# Editing an antibody Fv against an archaeal ArnR1-like winged helix-turn-helix protein

The target is an ArnR1-like winged helix-turn-helix domain-containing protein from Archaea.

Target sequence: MNNPGLKTLLSILQQIKQKEPITFYQLSLMRSRAYGLVSRYLKFCLKNQLIEIHSQHKGRGPYPSKKYQLSPKGHQLINIFEEEKQ

Starting Fv, numbered sequentially along each chain: VH: EVQLVESGGGLVKPGGSLRLSCAASGFTFSKSSMHWVRQTPEKRLEWVATIRKDGNSKYFPDSVKGRFTISRDNAKNSLYLQMNSLRAEDTAVYYCARFYLAFDDDDTNGKEVWGQGTTVTVSS VL: DIVMTQTPLSLSVTPGQPASISCKSSQRLDFLPFFTLLNWYLQKPGQSPQLLIYYASNRFSGVPDRFSGSGSGTDFTLKISRVEAEDVGVYYCMQKQNYRYTFGGGTKVEIK

Backbone model:
């Protein structure tokens, strides 16, 4: 992902803040099942240390279900833009 | 139509106090972070205070911390700067400002706005 | 605090010639990998500062395309491709990365 939209990024981080710790599936439901978009933004957020893995547990599928939360950096980003965006 | 108007500047002796006011119009004041920036006689710009929209989160540089207080009245669309223990180096033109919101230019919150400034002179 | 150092302190420019202003920060402005929270302002004589460039390289609404910003990390540049009489004034950079905004010392641009 070259240049994620700042508006979309902040929106996703706000949703994580509201429901943390949150799974990929739960966040995707909040985004009208936009699984591709959520997957790309979560990968970007992890790579840039805006979110961190809170916990991991085995689900029914072959892959563990991870729960995410905002990192300190993610909180700082929201605080810089929160009222200025709205 | 978007406008910020400062008032309350004047001549004051060292150790004195002044309260600056800023009247806002033409945008949603209650949703904006607001700032005070001063310009010294040497034309240097210095940020001196920020208050977030909730009125509780306030930030200051070390040069004025403990001497200046910022407040807002969202019902009156007004921003205030209380300046105490004034020093000669506080002499400046004081601007109130709302900084530009990135990627959100569809309403009044999307524009950079500075007032015309009010002059504070601290002199014996 | 992040110290912003501008060079030169003043420029005297023949009309129609290019101008370039440097701003260097004491710390990297790379909190966001795709956004640099650095703005450029112009204060024309007798006026309050006005925004020219936001996030290092984006022209604010109504700013002529002869103005351009570039740079990343600690080194930033404002360029005016052809200076006009209305461009005279003092130019400032400002960082807003850490909510403790700091300005450069200013660069006075005048016509010779």
């Amino acid at each position: 992902m070259n240049n994620p939209g700042l508006k979309t990024l902040l929106s996703i981080l706000q949703q994580i803040k509201q429901k943390e710790p949150i799974t990929f599936y739960q966040l995707s439901l909040m985004r009208s099942r936009a699984y591709g978009l959520v997957s790309r933004y979560l990968k970007f957020c992890l790579k840039n240390q805006l979110i961190e893995i809170h916990s991991q547990h085995k689900g029914r599928g072959p892959y563990p279900s991870k729960k995410y939360q905002l990192s300190p950096k993610g909180h700082q980003l929201i605080n810089i833009f929160e009222e200025e965006k709205q | 139509e978007v406008q910020l108007v400062e008032s309350g500047g004047g001549l004051v002796k060292p150790g004195g106090s002044l309260r600056l006011s800023c009247a806002a119009s033409g945008f949603t004041f209650s949703k904006s972070s607001m700032h005070w920036v001063r310009q010294t006689p040497e034309k240097r710009l210095e940020w001196v205070a920020t208050i977030r929209k909730d009125g509780n989160s306030k930030y200051f540089p070390d040069s004025v911390k403990g001497r200046f207080t910022i407040s807002r009245d969202n019902a009156k669309n007004s921003l205030y700067l209380q300046m105490n223990s004034l020093r000669a180096e506080d002499t400046a033109v004081y601007y109130c400002a709302r900084f530009y919101l990135a990627f959100d230019d569809d309403d009044t919150n999307g524009k950079e706005v500075w007032g015309q400034g009010t002059t504070v002179t601290v002199s014996s | 605090d992040i110290v912003m150092t501008q060079t030169p302190l003043s420029l005297s420019v023949t009309p129609g010639q290019p101008a370039s202003i440097s701003c260097k920060s004491s710390q990297r402005l790379d909190f966001l990998p795709f956004f640099t929270l650095l703005n450029w302002y112009l204060q024309k004589p007798g006026q309050s500062p006005q925004l020219l460039i936001y996030y290092a390289s984006n022209r604010f609404s109504g700013v002529p395309d002869r103005f351009s910003g570039s740079g990343s990390g600690t080194d930033f540049t404002l360029k005016i491709s052809r200076v006009e009489a209305e461009d005279v004034g003092v130019y400032y950079c400002m960082q807003k990365q850490n909510y403790r905004y700091t300005f450069g010392g200013g660069t006075k641009v005048e016509i010779k």

All structures and outcomes here are computational predictions, not measurements.

## Candidate 1: light Pro33Leu and light Tyr55Val

With light Pro33Leu in CDR-L1 and light Tyr55Val in CDR-L2, predicted binding is weaker. Neither this candidate nor the starting Fv can be placed reliably on the target, so contacts cannot explain the drop, and neither edit can be blamed alone. The starting Fv remains the parent sequence.

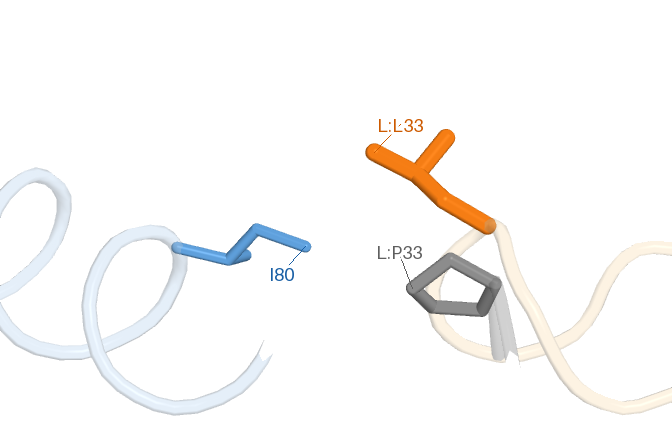
Light Pro33Leu near target Ile80, with the old binder laid onto the new pose, the old side chain in gray, the new one in orange and the target residue in blue. Each close-up shows one of several predicted models, with close polar atoms joined by dashes; only those that persist from model to model count as bonds in the text.

## Candidate 2: light Lys96Arg

Light Lys96Arg, in CDR-L3, leaves predicted binding about the same. The parent sequence has no dependable pose for comparison, and the arginine, which keeps the positive charge, only grazes target Ile80. The edit is not kept.

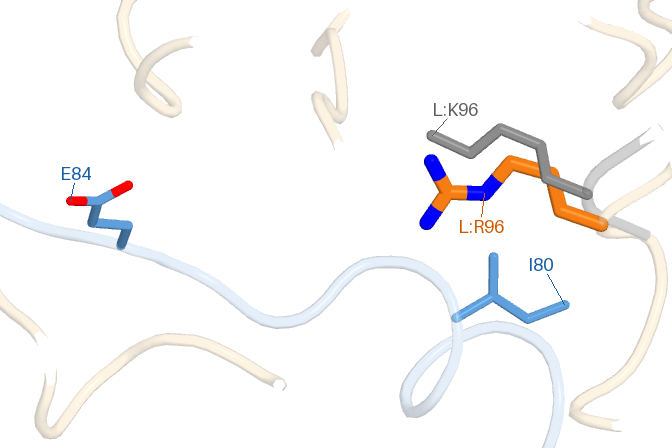
Light Lys96Arg with target Ile80 and Glu84.

## Candidate 3: light Tyr99Ile

Light Tyr99Ile, also in CDR-L3, makes the Fv neither more nor less likely to bind, by the model. Trading the aromatic ring for a branched aliphatic side chain leaves the pose unresolved, with no contacts to interpret. The tyrosine stays.

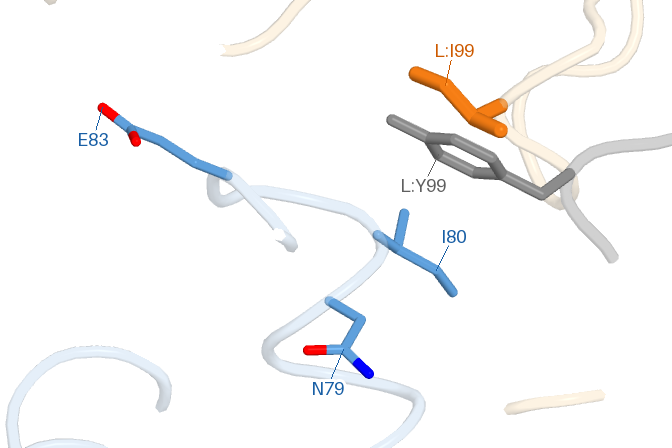
Light Tyr99Ile with target Asn79, Ile80 and Glu83.

## Candidate 4: heavy Phe103Ile

With heavy Phe103Ile, in CDR-H3, the modelled interface improves. The Fv previously had no settled placement, and now the isoleucine rests against target Leu6, Lys7, Leu10 and Phe81.

These helical residues come from opposite ends of the target sequence and form a largely nonpolar patch, to which lysine can contribute its hydrocarbon stem. A compact, branched side chain plausibly fits there better than a broad, rigid ring. This candidate becomes the parent sequence.

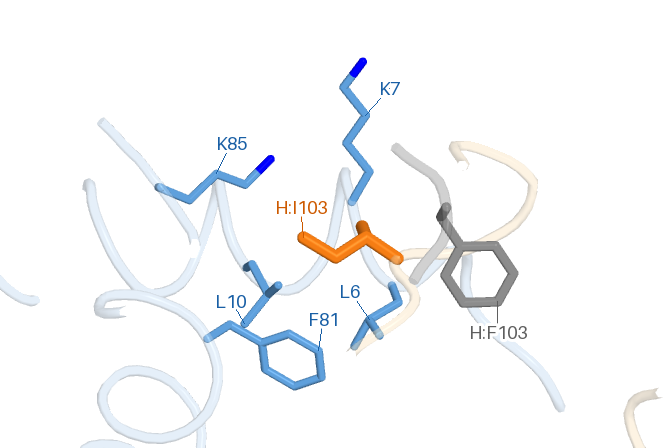
Heavy Phe103Ile with target Leu6, Lys7, Leu10, Phe81 and Lys85.

## Candidate 5: heavy Ser33His

Heavy Ser33His, in CDR-H1, makes no appreciable difference to predicted binding. The serine hydrogen-bonds to target Glu83, whereas the histidine bonds to and leans on target Glu82. Meanwhile, heavy Arg52 loses its salt bridge to target Glu83, and heavy Leu101 leaves target Glu84. The gains and losses appear to cancel, and the serine stays.

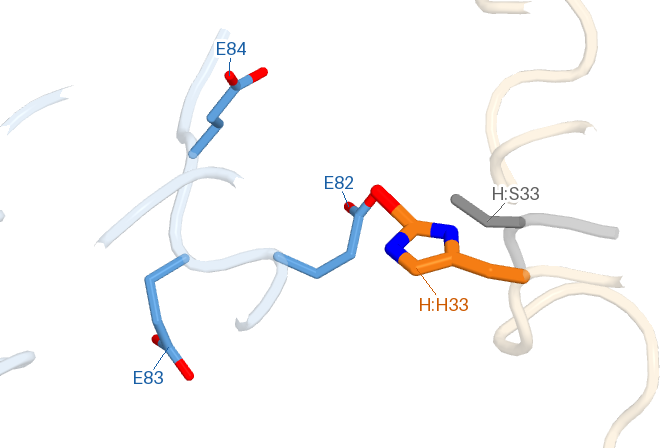
Heavy Ser33His with target Glu82, Glu83 and Glu84.

## Candidate 6: heavy Asp104Ser

Predicted binding holds steady with heavy Asp104Ser, in CDR-H3. The aspartate sits against target Gly5 and Leu6 and hydrogen-bonds to the backbone of Leu6 and Lys7, while the serine merely brushes Lys7.

Target Glu83 also loses its contacts with heavy Arg52 and Lys53, and target Ile80 loses heavy Leu101. In possible compensation, heavy Ser33 gains a hydrogen bond to target Glu82, and light Phe34 reaches target Pro4 and Phe44. The edit is not carried forward.

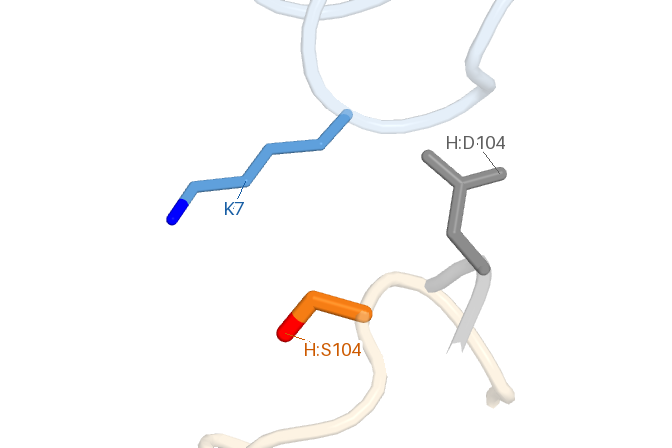
Heavy Asp104Ser near target Lys7, with the old binder laid onto the new pose.

## Candidate 7: heavy Lys53Arg

The Fv with heavy Lys53Arg, in CDR-H2, is predicted to bind about as well as the parent sequence. Both cationic side chains lie against target Glu83, but the arginine lacks the lysine's hydrogen bond to the backbone of target Glu82.

Elsewhere, light Phe34 picks up target Pro4 and Phe44, light Tyr99 settles on target Ile80, and light Phe35 loses target Leu77. The reshuffle brings no net benefit, so the lysine stays.

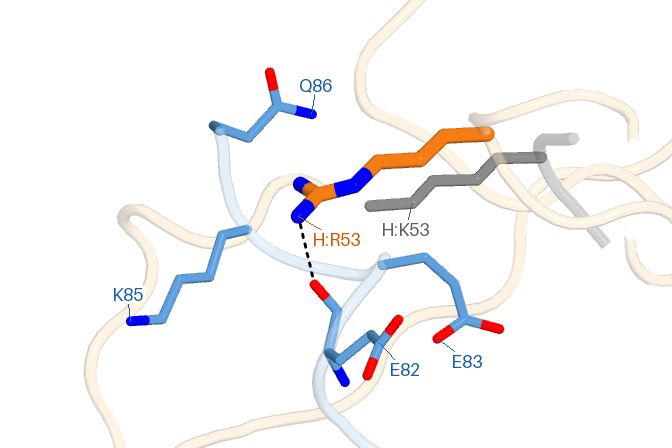
Heavy Lys53Arg with target Glu82, Glu83, Lys85 and Gln86.

## Candidate 8: heavy Asp104Tyr

Heavy Asp104Tyr leaves predicted binding essentially unchanged. The tyrosine finds no lasting partner, giving up the aspartate's packing and backbone hydrogen bonds along target Gly5 to Lys7. Heavy Leu101 also loses target Ile80, while light Tyr99 gains packing against target Asn79.

Since both serine and tyrosine are tolerated, the aspartate's hydrogen bonds seem to add little overall, perhaps because taking a carboxylate out of water has a cost. The parent sequence is unchanged.

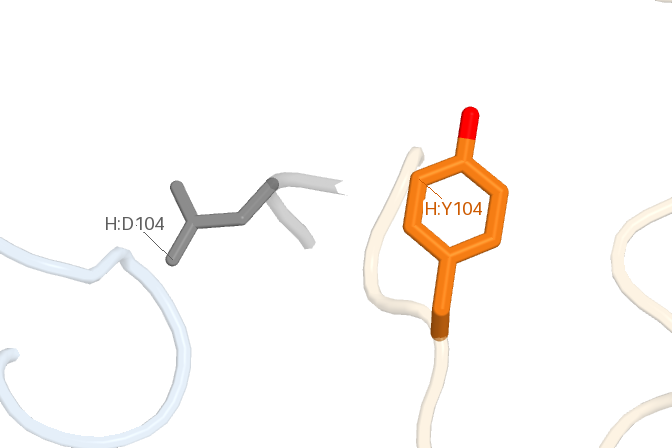
Heavy Asp104Tyr, with the old binder laid onto the new pose and no target residue close enough to draw.

## Candidate 9: light Phe31Thr

Light Phe31Thr, in CDR-L1, is predicted to diminish binding. The phenylalanine lies along a target helix, covering Lys73, Gln76, Leu77 and Ile80, and its backbone hydrogen-bonds to Lys73. With threonine, the Fv no longer has a reliable pose. A small, polar side chain probably cannot replace the ring's broad nonpolar surface, and the edit is dropped.

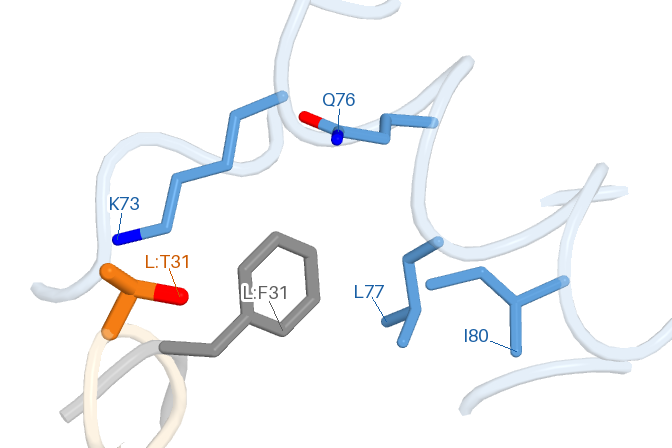
Light Phe31Thr with target Lys73, Gln76, Leu77 and Ile80.

## Candidate 10: heavy Arg52Asn

With heavy Arg52Asn, in CDR-H2, the modelled interface is about as good as before. The arginine forms a salt bridge with target Glu83 and a hydrogen bond to the backbone of target Asn79. The shorter, neutral asparagine instead touches and hydrogen-bonds to target Glu82.

Heavy Asp104 exchanges its contact with target Gly5 and its bond to the Leu6 backbone for salt bridges to target Lys7 and Lys85. Light Pro33 gains target Phe44, and heavy Leu101 loses target Ile80. The polar contacts seem able to rearrange at little cost. The edit is not kept.

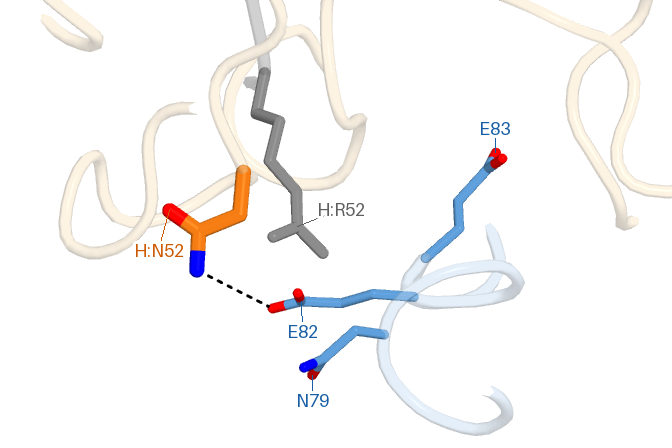
Heavy Arg52Asn with target Asn79, Glu82 and Glu83.

## Candidate 11: heavy Ser32Tyr and heavy Lys53Ser

Pairing heavy Ser32Tyr in CDR-H1 with heavy Lys53Ser in CDR-H2 keeps predicted binding level. Heavy residue 32 only skims target Glu83 and Glu84, whichever side chain it carries. At heavy position 53, serine loses the hydrogen bond to the target Glu82 backbone and hardly reaches Glu83.

Heavy Asp104 loosens its hold on target Gly5 and Leu6. New packing may offset this, as light Phe34 meets target Pro4 and Phe44 and light Tyr99 meets target Ile80. Neither edit is retained.

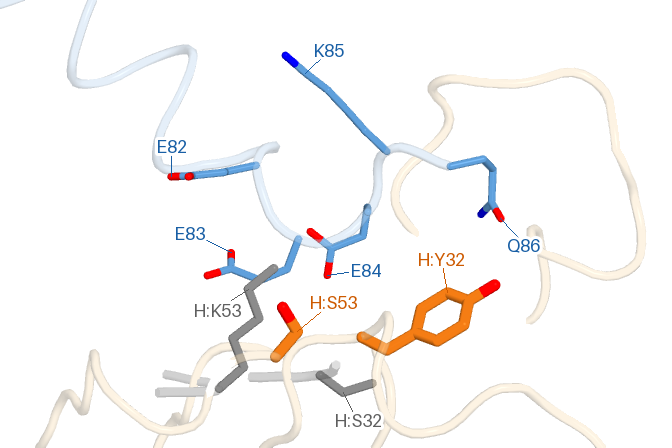
Heavy Ser32Tyr and heavy Lys53Ser with target Glu82 through Gln86.

## Candidate 12: light Phe34Ile

Light Phe34Ile, in CDR-L1, makes the Fv less likely to bind, by the model. The phenylalanine contacts Asn3 in a target loop, and with isoleucine the placement of the whole Fv becomes uncertain.

That contact alone hardly explains the drop. However, the ring reaches target Pro4 and Phe44 in several earlier candidates, so its length and flat face may matter. The phenylalanine stays.

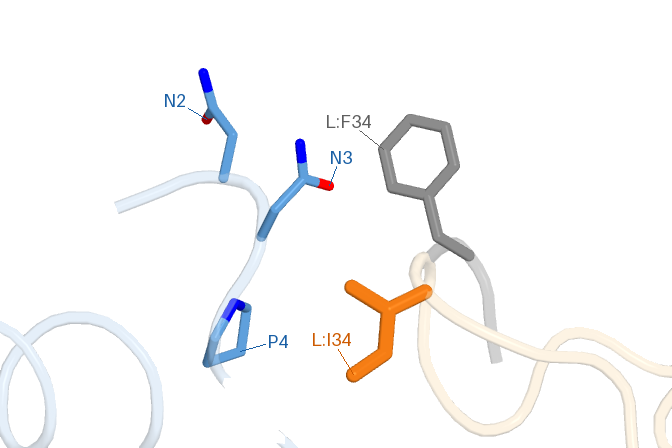
Light Phe34Ile with target Asn2, Asn3 and Pro4.

## Candidate 13: light Phe31Tyr

With light Phe31Tyr, the modelled interface deteriorates. The phenylalanine's seat on target Lys73, Gln76, Leu77 and Ile80 gives way to an unresolved pose.

Tyrosine adds only a hydroxyl, which may crowd the site or be buried without a partner. Together with the threonine result, this suggests that the position needs both the size and the nonpolar character of phenylalanine. The edit is dropped.

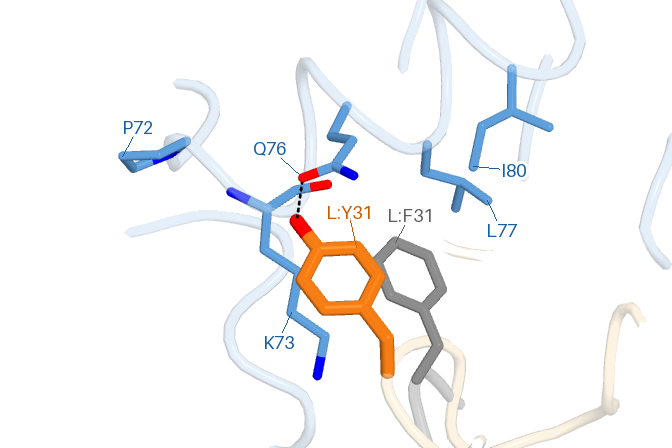
Light Phe31Tyr with target Pro72, Lys73, Gln76, Leu77 and Ile80.

## Candidate 14: heavy Arg52Lys and light Tyr99Val

Heavy Arg52Lys and light Tyr99Val together are predicted to boost binding. The lysine keeps the hydrogen bond to the target Asn79 backbone but gives up the arginine's salt bridge and packing with target Glu83. The tyrosine made only glancing contact with target Asn79, Ile80 and Glu83, and the valine grazes Asn79 alone.

Light Phe34 gains target Pro4 and Phe44, while heavy Leu101 loses target Ile80 and Glu84 and heavy Asp104 loses target Gly5. The same gain for light Phe34 appears in neutral candidates, so the contacts do not clearly explain the improvement. Neither edit can be credited alone, and both enter the parent sequence.

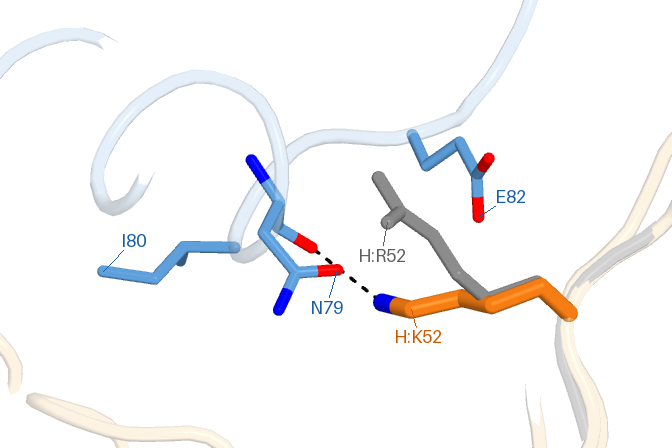
Heavy Arg52Lys near target Asn79, Ile80 and Glu82, with the old binder laid onto the new pose.

## Candidate 15: heavy Ile103Leu and heavy Asn109Val

The Fv carrying heavy Ile103Leu and heavy Asn109Val, both in CDR-H3, is predicted to bind worse. In the current parent sequence, the isoleucine touches target Lys7, Leu10 and Phe81, and leucine trades Leu10 for Leu6. The valine reaches target Glu83, where the asparagine had no consistent contact.

Heavy Lys31, Ser33 and Lys52 gain packing against target Glu84, Glu83 and Asn79 respectively, but light Phe31 loses target Ile80. Extra contact with polar residues may be a poor exchange for nonpolar packing, although the effects of the two edits cannot be separated. Neither is kept.

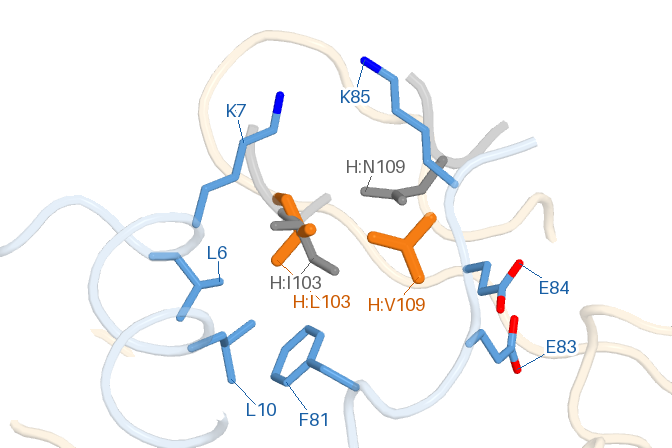
Heavy Ile103Leu and heavy Asn109Val with target Leu6, Lys7, Leu10, Phe81 and Glu83 through Lys85.

## Candidate 16: heavy Ile103Tyr and light Phe34His

Combining heavy Ile103Tyr with light Phe34His gives weaker predicted binding. The tyrosine keeps target Lys7 and Leu10 but loses Phe81. Light Phe34 had spread across target Asn2, Asn3, Pro4 and Phe44, whereas the smaller, more polar histidine just brushes Asn3.

Heavy Lys52 gains packing on target Asn79 and light Leu32 on target Phe44, but light Phe31 again loses target Ile80. Both edits bring polar atoms to hydrophobic contacts, so either could be responsible. The parent sequence stands.

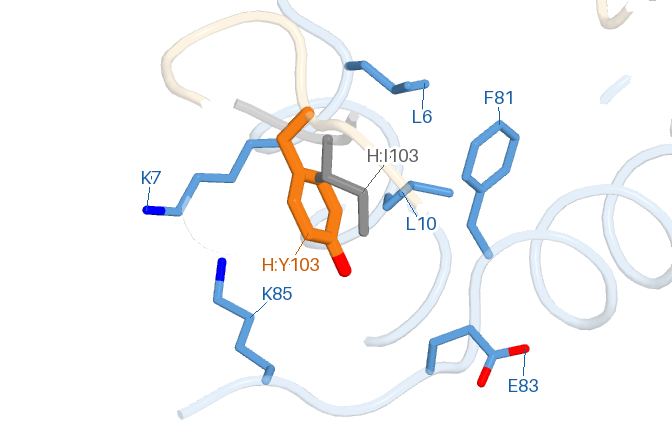
Heavy Ile103Tyr with target Leu6, Lys7, Leu10, Phe81, Glu83 and Lys85.

## Candidate 17: light Phe35Leu

With light Phe35Leu, in CDR-L1, predicted binding is much stronger. The phenylalanine leaned on target Leu6, while the leucine sits against target Phe81.

Several heavy-chain contacts also return. Heavy Lys53 hydrogen-bonds to the target Glu82 backbone, heavy Leu101 meets target Ile80, and heavy Asp104 meets target Gly5. A smaller side chain that is still hydrophobic may let both chains seat more closely. The edit is kept.

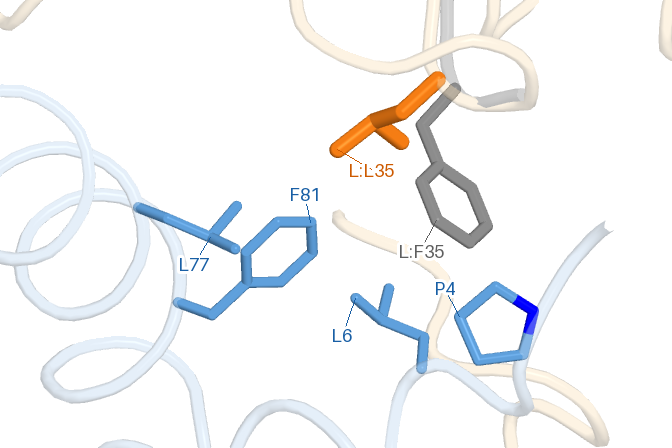
Light Phe35Leu with target Pro4, Leu6, Leu77 and Phe81.

## The resulting Fv

Candidate 17 is the best overall, carrying heavy Arg52Lys, heavy Phe103Ile, light Phe35Leu and light Tyr99Val. It is predicted to bind far better than the starting Fv, though confidence in its modelled interface is only moderate.

Final sequence: VH: EVQLVESGGGLVKPGGSLRLSCAASGFTFSKSSMHWVRQTPEKRLEWVATIKKDGNSKYFPDSVKGRFTISRDNAKNSLYLQMNSLRAEDTAVYYCARFYLAIDDDDTNGKEVWGQGTTVTVSS VL: DIVMTQTPLSLSVTPGQPASISCKSSQRLDFLPFLTLLNWYLQKPGQSPQLLIYYASNRFSGVPDRFSGSGSGTDFTLKISRVEAEDVGVYYCMQKQNVRYTFGGGTKVEIK

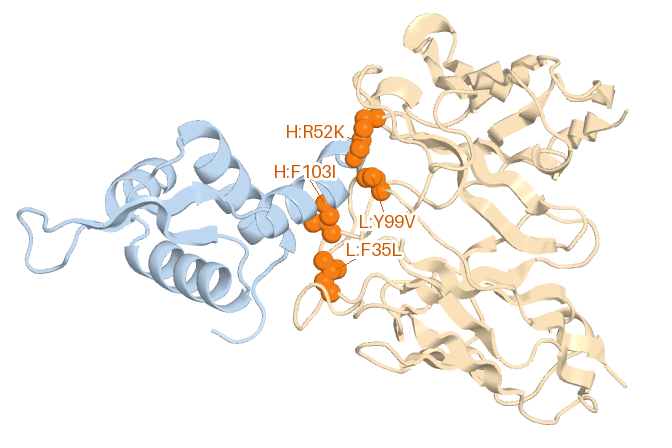
The whole final complex, with the target in pale blue, the binder in pale orange and the side chains that differ from the start as orange spheres.

## What this target wants from a binder

The predictions favor well-fitted hydrophobic side chains from CDR-L1 and CDR-H3 on the surface around target Leu6, Phe44, Leu77, Ile80 and Phe81. Next to target Phe81, they prefer branched aliphatic residues, as heavy Ile103 and light Leu35 each outperform phenylalanine in a single edit. Heavy Leu101, light Leu32 and light Tyr55 add packing, although none is tested alone.

Phenylalanine is favored at light position 31, along the target helix bearing Lys73 and Leu77, and at light position 34, against target Pro4 and Phe44. The predictions argue against threonine or tyrosine at the former and isoleucine at the latter. Histidine at light position 34 and leucine or tyrosine at heavy position 103 are also suspect, but that evidence comes only from paired edits.

The polar positions look more forgiving. Heavy Lys52, Lys53 and Asp104 hydrogen-bond to the target backbone, yet each position accepts other residues with little predicted change, and the best design does without the salt bridge to target Glu83. The predictions therefore favor getting the size and shape of the nonpolar side chains to fit before adding charge pairs or more contacts.